# Fitting a nanobody to a PepSY domain-containing protein

How do you hold on to a surface where oily and charged groups sit side by side? Nonpolar side chains gain from being covered, but charged ones give up their water reluctantly and need a polar partner in return. That was the problem posed by our target, a PepSY domain-containing protein from Verrucomicrobiota, at a site assembled from helix, strands and loops.

The target sequence: MKTSLLFSLLLASASLSHANPEIATIISQEYGVATSVGILLLQSPPTAVDPVQWAVYARDPFRPGELVRVALSAGPSGWAPQPAGGGKLLTRVPASELDFSRIKFRSSDALKVAQQSAMLAKVNFVTASYQLAANATTGAPEWGLSLDGPEGNEIGFIVISAETGAVVHQQWGSELAGNAPASPSPPRSKGEKAADDVKRAARNAWEWTGDTGLEVGDFFKRLFKGGK

The starting binder, a nanobody of 121 residues: EVQLVESGGGTVQPGGSLRLSCEVSGTTFSSYNYGWDRQAPGKQRELVATILTDGRAFYADSVKGRFAISRDKDKNTVYLEMNNLKPEDTAVYYCDVFEYRPGQPPKKISWGQGTQVTVSS

Computed backbone of the complex, before any changes:
């Protein structure tokens, strides 16, 4: 019976439909290999679900030290790339390009990990803002999620390996800067202050914020208004 | 429809020189950016040189100081002057045409079939 070959082809097609590896393929097809291998960062606006919009930042292959930016939106026919205004867009540039072949855990998997971690931390978030960038030391792809509560304030930040699905870093509630309680806090011990400083430094080293969540939101708003 | 036809490839000895030509048709020549890529056997295609609409040129580090890209709008032709050729310059060379605006990724419109350059003793 020769029907087993058709089943094998169908299985191979299904494995190729992973959303986040598709981004490198789409960029390579539309803008060439030099641009796709230069991808440094993906960012999403705040969303309650798996992102349907991405800002893709890549090295400009013709202007050293400068970036290019592409908007991707999910549409009826799949992902639709749109070139977007650029120039210098980030206060810091990730040191390494993303290796999409190392991505085993997609944005939807990162969301599941964030939901499980929030449950253990006893906090509820309603939206997440996603970033994907290479770890500066290892080159490994990592998801950074900023998690917002019902009031629109950040209540958590989590870094998840896109290669392994492991939680690399997390901060919840009062561990986030700027949310001091109204009453005086007890003085922190040297050990507690040092631990808080290490967590803050790790987030700051990871965070790629020249185009922050506010600027990313404005970027997507301009794209939708520009279409009409 | 934009067409690009490369010529001027050949076999030369190390230290020799070649000039590649890329004749462009089917478009307004001065409105676009042009470049040369190359692909050696078993290797990925790589950028060699680029010339932008404003006349600025960019080169791969491996060819800086040895290669020069230029264009002649009267002949609708892009040139690559290759000097002090080395065996590692052996490849198929492709001319391409692309759109580019600062802050946007370059968008390739078309490329040629390529011309072979062989540098051998």
């Amino acid at each position: 019976m020769k029907t087993s070959l058709l089943f094998s082809l169908l299985l191979a097609s299904a494995s190729l439909s992973h959303a986040n590896p598709e981004i490198a393929t789409i960029i390579s097809q539309e803008y060439g290999v030099a641009t796709s291998v230069g991808i440094l960062l993906l960012q999403s606006p705040p969303t309650a679900v798996d992102p349907v919009q991405w800002a893709v930042y890549a090295r400009d292959p013709f202007r050293p030290g400068e970036l290019v930016r592409v908007a991707l939106s999910a549409g009826p026919s799949g992902w639709a790339p749109q070139p977007a205004g650029g120039g210098k867009l980030l206060t810091r540039v990730p040191a390494s390009e993303l290796d999409f072949s190392r991505i085993k855990f997609r944005s939807s998997d990162a969301l599941k990990v964030a939901q499980q971690s929030a449950m253990l931390a006893k906090v509820n978030f309603v939206t997440a803002s996603y970033q994907l960038a290479a770890n500066a030391t290892t080159g490994a792809p990592e998801w950074g999620l900023s998690l917002d509560g019902p009031e629109g304030n950040e209540i958590g930040f989590i870094v998840i390996s896109a290669e392994t699905g492991a939680v690399v870093h997390q901060q919840w509630g009062s561990e986030l800067a700027g949310n001091a309680p109204a009453s005086p806090s007890p003085p922190r011990s040297k050990g507690e202050k040092a631990a808080d400083d290490v967590k803050r430094a790790a987030r700051n080293a990871w965070e790629w914020t020249g185009d922050t969540g506010l600027e990313v939101g404005d970027f997507f708003k301009r794209l939708f208004k520009g279409g009409k | 429809e934009v067409q690009l036809v490369e010529s001027g490839g050949g076999t030369v000895q190390p230290g020799g020189s070649l000039r590649l030509s890329c004749e462009v048709s089917g478009t307004t020549f001065s409105s676009y950016n042009y470049g040369w890529d190359r692909q050696a056997p078993g290797k990925q295609r790589e950028l060699v040189a680029t010339i932008l609409t404003d006349g600025r040129a960019f080169y791969a580090d491996s060819v800086k100081g040895r290669f020069a890209i230029s264009r002649d709008k009267d002949k609708n032709t892009v040139y690559l002057e290759m000097n002090n050729l080395k065996p590692e310059d052996t490849a198929v060379y492709y001319c391409d045409v692309f759109e580019y605006r600062p802050g946007q990724p370059p968008k390739k419109i078309s490329w040629g079939q390529g011309t072979q350059v062989t540098v051998s003793s």

Every structure and verdict here came from computer prediction, and none from an assay. Residues are numbered sequentially along each chain, without an antibody numbering scheme. A script chose the mutations, applying them each time to the best design so far. At the outset, the nanobody could not be placed on the target with confidence.

## Y100I and P105G

We began in the binder's third recognition loop, CDR3, where Y100I removed an aromatic ring and P105G freed the backbone. Neither original residue had a reliable contact to report. The modelled interface deteriorated, and the starting sequence stayed. The variant had no dependable placement either, so contacts could not explain the loss.

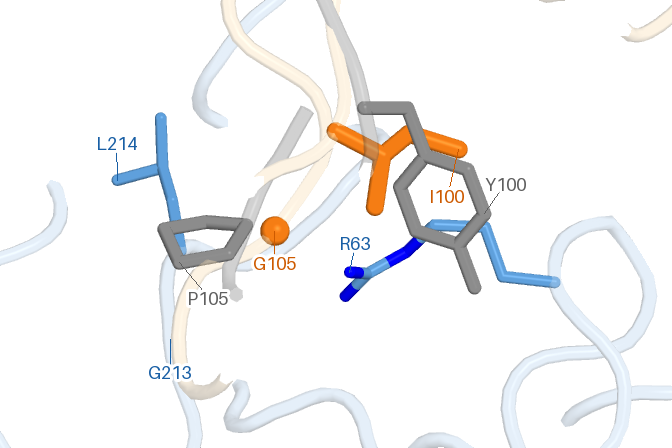
Y100I and P105G near target R63, G213 and L214, with the old binder laid onto the new pose, old side chains gray, new ones orange and target residues blue. Throughout, dashed lines are the polar contacts of just the one model drawn; some don't hold up in repeat predictions, and the text doesn't count them.

## P106I

Also in CDR3, P106I exchanged a proline with no established partner for a branched hydrocarbon. Computed binding went up sharply, making this the best design so far. A defined pose emerged, with I106 resting against the target's Y31 and F62. Isoleucine plausibly offered those rings a useful nonpolar surface, although releasing the proline's backbone constraint may also have mattered.

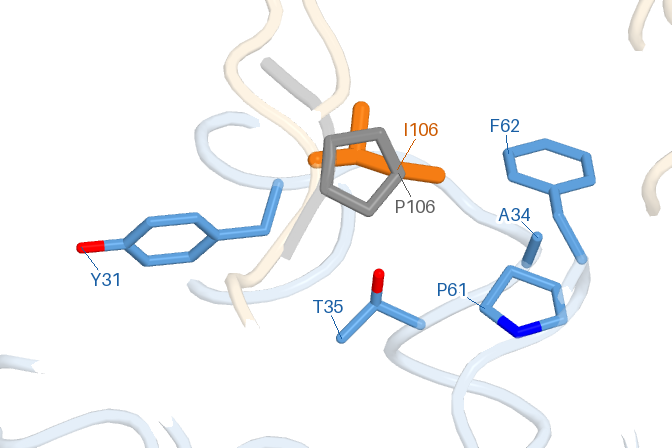
P106I with target Y31, A34, T35, P61 and F62.

## R56L and F58L

Next came two leucines in CDR2. The binder's R56 had only grazed target F62, while F58 lay against it. The modelled interface deteriorated badly, and the pair was dropped. The binder no longer had a credible position. Losing a ring-to-ring contact at 58 was one likely cause, but we could not separate it from losing the arginine.

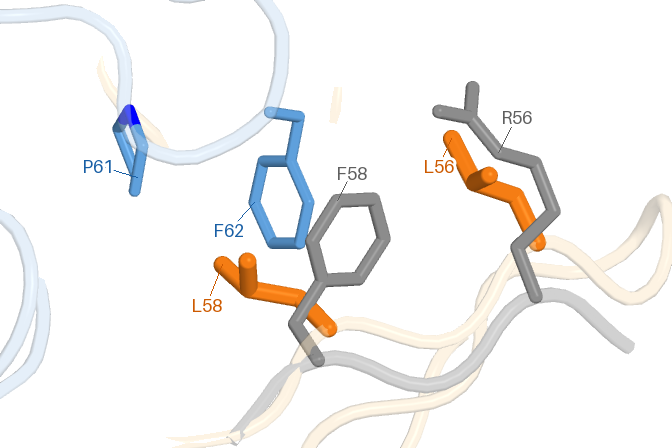
R56L and F58L beside target P61 and F62.

## N33D and T50S

N33D added a negative charge in CDR1, at a position with no consistent target contact. T50S removed a methyl group from a CDR2 residue that touched target F62. Computed binding went up, and both mutations were carried forward. S50 still met F62, D33 still had no regular partner, and binder I106 now reached target P61 too. A smaller residue at 50 may have let the target loop settle better, though an indirect effect of D33 was also possible.

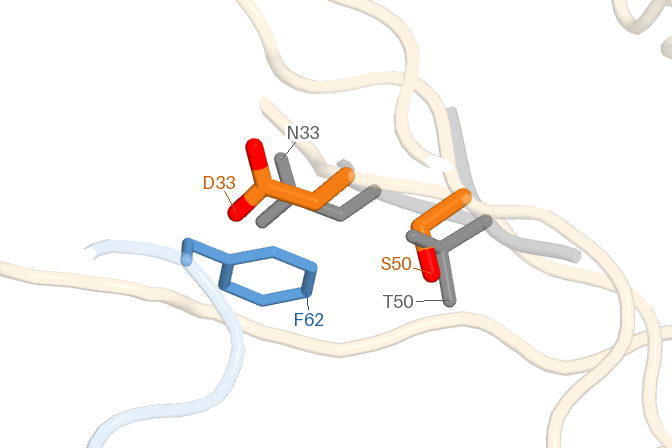
N33D and T50S with target F62.

## G103V and K108H

Back in CDR3, G103V replaced a glycine that brushed target D60 and V68. K108H changed a residue whose backbone hydrogen-bonded to the backbone of target E30. This time computed binding fell steeply, and neither change was kept. No trustworthy pose remained. Histidine can make the same backbone bond, so suspicion fell on valine crowding the loop, though the pair left that unproven.

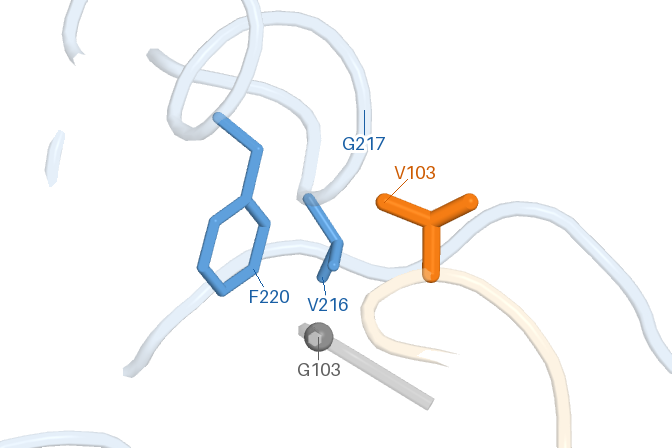
G103V, laid onto the earlier design's pose, near target V216, G217 and F220.

## F58M and F98L

Two binder phenylalanines, F58 in CDR2 and F98 in CDR3, both pressed on target F62. They became methionine and leucine. The result was a large deterioration of the modelled interface, and the pair was discarded. The binder's placement became uncertain. Both replacements were hydrophobic, which suggested that the flat shape of at least one ring mattered.

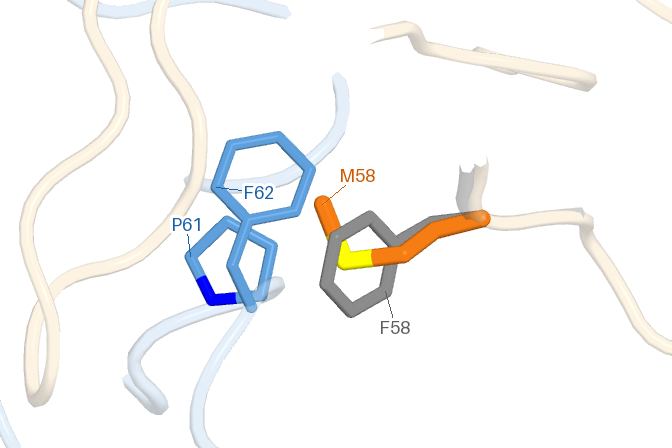
F58M, laid onto the earlier design's pose, with target P61 and F62.

## L52I

Now consider a change of shape alone. L52I swapped isomers at a CDR2 position that leaned on target F62. Computed binding went down, so leucine stayed. I52 still touched F62, and the contacts alone did not explain the drop. Isoleucine branches closer to the backbone, which may have made the fit less comfortable.

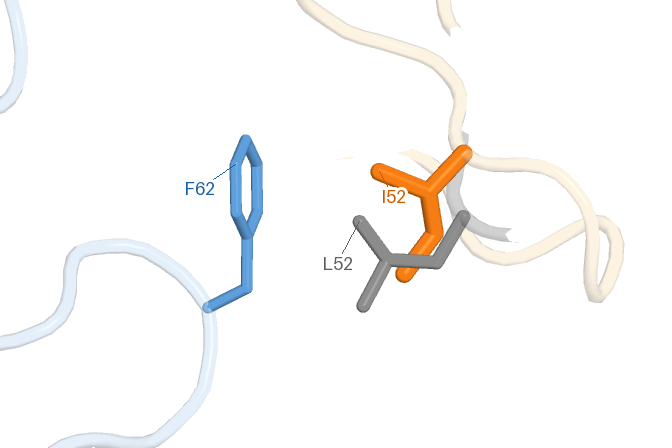
L52I next to target F62.

## F98L and Q104W

In CDR3, F98L took a ring away from target F62, while Q104W put a large one where glutamine had skimmed target V68. The modelled interface deteriorated severely, and we kept neither. The variant lacked a reliable pose. F98L had now appeared in two heavy losses, hinting that this phenylalanine mattered, but tryptophan's bulk could have contributed.

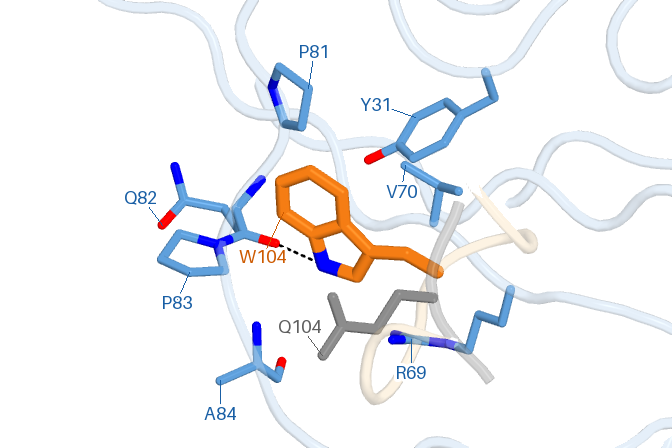
Q104W among target Y31, R69, V70 and P81 to A84.

## Q104Y

Q104Y, made alone, placed tyrosine at that same light contact with target V68. Computed binding was essentially unchanged, and the best design so far stood. Y104 lay against target G85. Glycine leaves backbone exposed for a flat ring to cover, but here the contact brought no evident net gain.

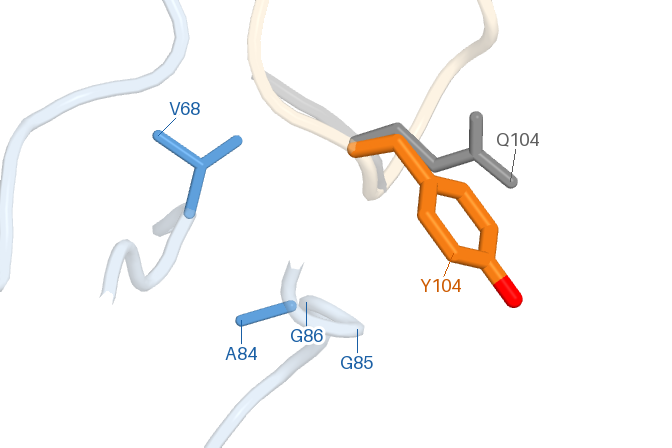
Q104Y with target V68, A84, G85 and G86.

## G103K

G103K put a long, positive side chain on the CDR3 glycine that lightly touched target D60 and V68. Down went computed binding, by a wide margin, and glycine was retained. There was no convincing pose, let alone a salt bridge to D60. This single mutation suggested that position 103 needed glycine's small size or its unusual backbone freedom.

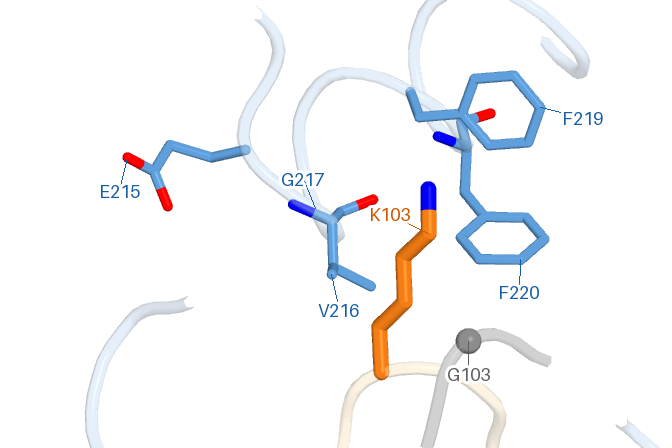
G103K, laid onto the earlier design's pose, near target E215, V216, G217, F219 and F220.

## F98W and Y100F

F98W enlarged a CDR3 ring that met target F62. Y100F removed the hydroxyl from a tyrosine that hydrogen-bonded to target D60 and lay against both D60 and F62. The modelled interface deteriorated greatly, and the pair was set aside. With the pose no longer secure, two explanations remained open: tryptophan may have been too large, or D60 may have lost a needed polar partner.

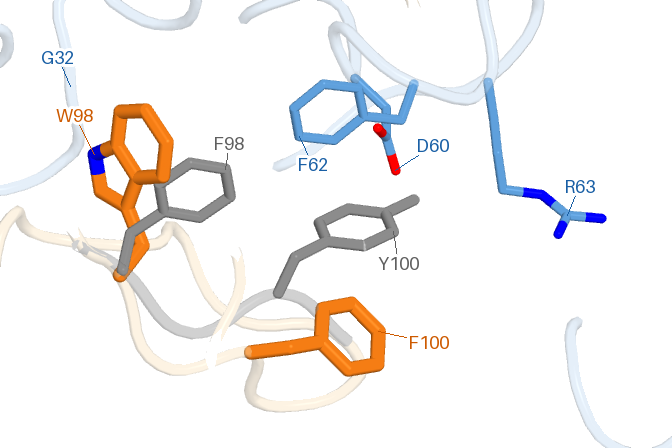
F98W and Y100F, laid onto the earlier design's pose, with target G32, D60, F62 and R63.

## S50T and F98W

Here S50T restored the CDR2 methyl group, alongside F98W in CDR3. Both outgoing residues touched target F62. Computed binding dropped heavily, so both were left as they had been. The binder could not be positioned reliably. Threonine had been compatible with a pose earlier, which pointed toward tryptophan, or toward their combined bulk around one target ring.

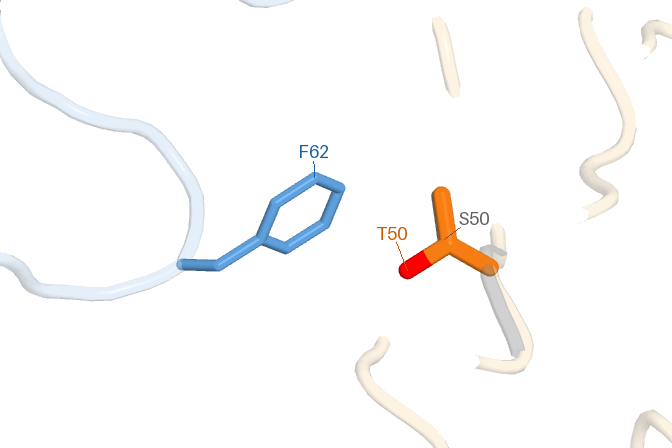
S50T, laid onto the earlier design's pose, beside target F62.

## L52I and F98W

This design paired L52I with F98W, again altering two binder residues in contact with target F62. A large deterioration of the modelled interface followed, and neither was adopted. The pose was lost, whereas L52I alone had preserved it. That comparison implicated tryptophan more directly, probably because its double ring overfilled a space that suited phenylalanine.

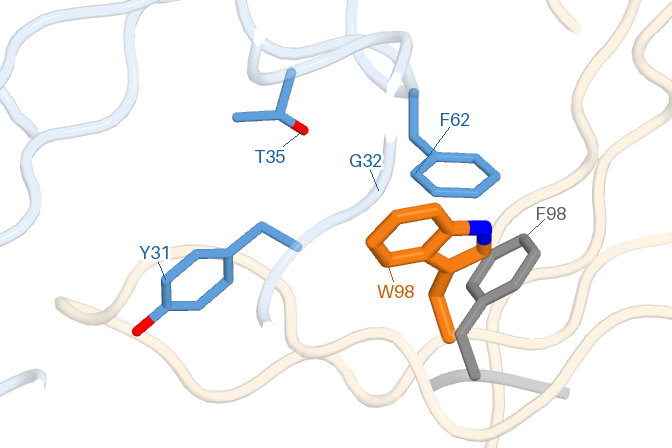
F98W with target Y31, G32, T35 and F62.

## Q104Y and I106P

Q104Y again replaced the glutamine that skimmed target V68. With it, I106P restored the original proline where isoleucine had been touching target Y31, P61 and F62. The modelled interface improved, and this became the best design so far. Y104 covered target G85, while P106 met P61 and F62 but no longer Y31.

Since Q104Y alone had been neutral, proline apparently made the difference in this setting. Yet replacing that same proline had helped greatly at the start. Perhaps its rigidity became useful once positions 33, 50 and 104 had changed. The value of a residue can depend on the rest of the sequence.

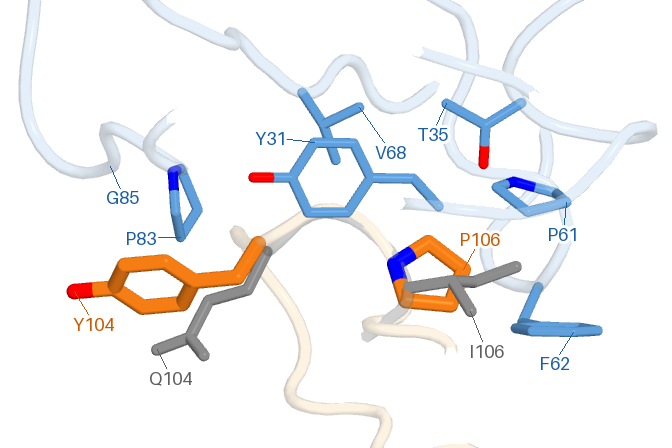
Q104Y and I106P with target Y31, T35, P61, F62, V68, P83 and G85.

## L52G and G103R

L52G stripped away a CDR2 side chain that rested on target F62. G103R added a large one where the CDR3 glycine now grazed target D60, R63, V68 and G85. Computed binding went far down, and the pair was rejected. No firm pose survived. A gap beside F62 or crowding at 103 could each have been responsible.

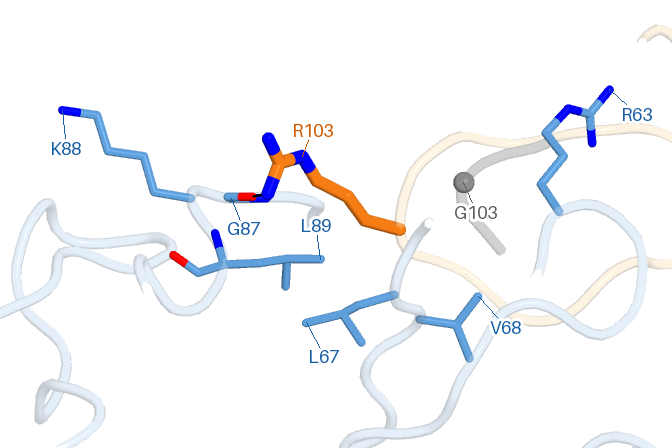
G103R with target R63, L67, V68, G87, K88 and L89.

## Y100F and G103S

Y100F altered the binder tyrosine that hydrogen-bonded to target D60 and pressed on D60, F62 and R63. G103S added only a small side chain at the glycine's glancing contacts with D60, R63, V68 and G85. The modelled interface deteriorated sharply, and both were dropped. Placement was again unreliable. The missing hydroxyl and the lost glycine were both plausible causes, and this design could not distinguish them.

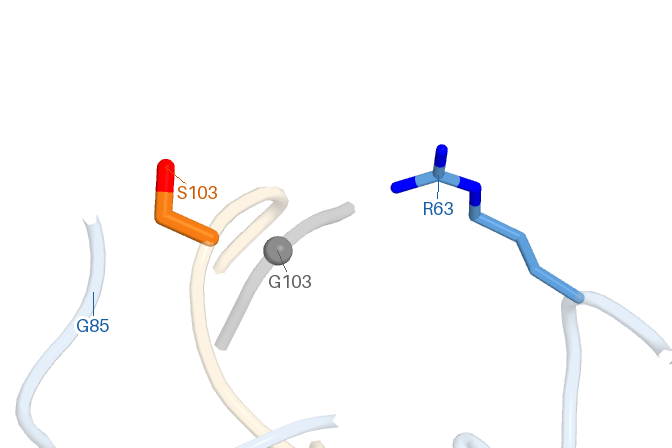
G103S, laid onto the earlier design's pose, near target R63 and G85.

## L52F

L52F offered an aromatic ring where the CDR2 leucine touched target F62. Computed binding held about level, and leucine remained. F52 kept the contact, and two binder framework residues gained partners, R45 with target V33 and L47 with F62. Position 52 apparently had room for a ring, but the added contacts did not translate into a predicted advantage.

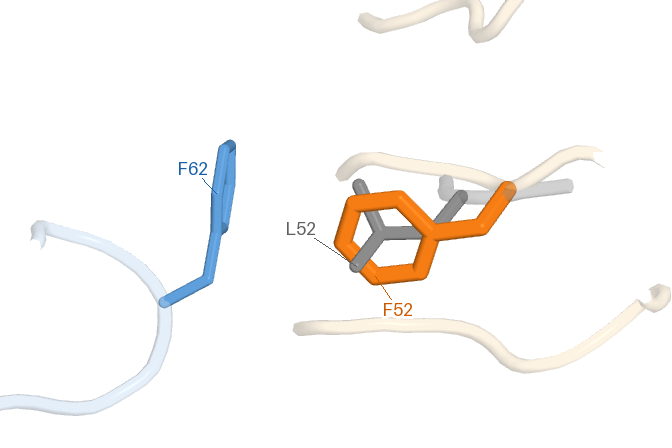
L52F beside target F62.

## What this target wants from a binder

The best design overall was the one made by Q104Y and I106P. It differed from the start only by N33D, T50S and Q104Y, yet its modelled interface was greatly improved and confidently placed.

Its sequence: EVQLVESGGGTVQPGGSLRLSCEVSGTTFSSYDYGWDRQAPGKQRELVASILTDGRAFYADSVKGRFAISRDKDKNTVYLEMNNLKPEDTAVYYCDVFEYRPGYPPKKISWGQGTQVTVSS

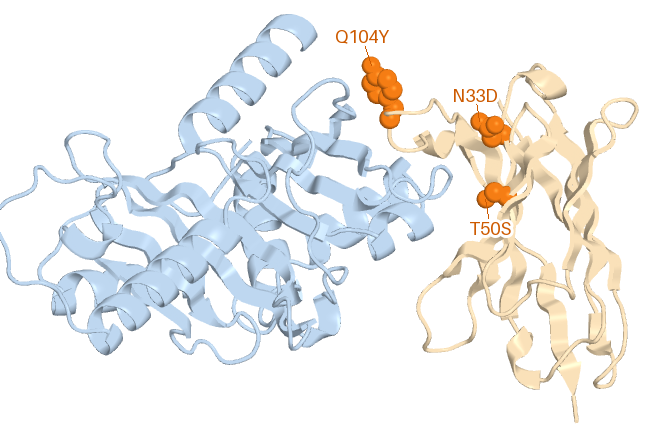
The final complex, with the target pale blue, the binder pale orange and side chains that differ from the start as orange spheres.

Above all, the predictions favored a fitted enclosure for target F62, built from binder S50, L52, F58, F98, Y100 and P106. They favored phenylalanine at 58 and 98, and leucine or phenylalanine at 52. Serine at 50 arrived together with D33, so the two shared the credit. At 106, either isoleucine or proline could be preferred, depending on the other residues.

Around that core, binder Y100 supplied a hydrogen bond to target D60, P102 met R63, and the K108 backbone paired with that of E30. Binder P105 contacted target Y31, V68, V70 and P83, while Y104 covered G85 and framework L47 touched A34. These contacts called mostly for rings and other nonpolar surfaces, with a polar partner for the aspartate.

The predictions argued against giving binder position 103 a side chain, against isoleucine at 52, and against leucine or tryptophan at 98. They also favored keeping the ring at 58 and the hydroxyl at 100, though those mutations were only ever tried in pairs. In the models, this site rewarded a close match of shape more than added bulk.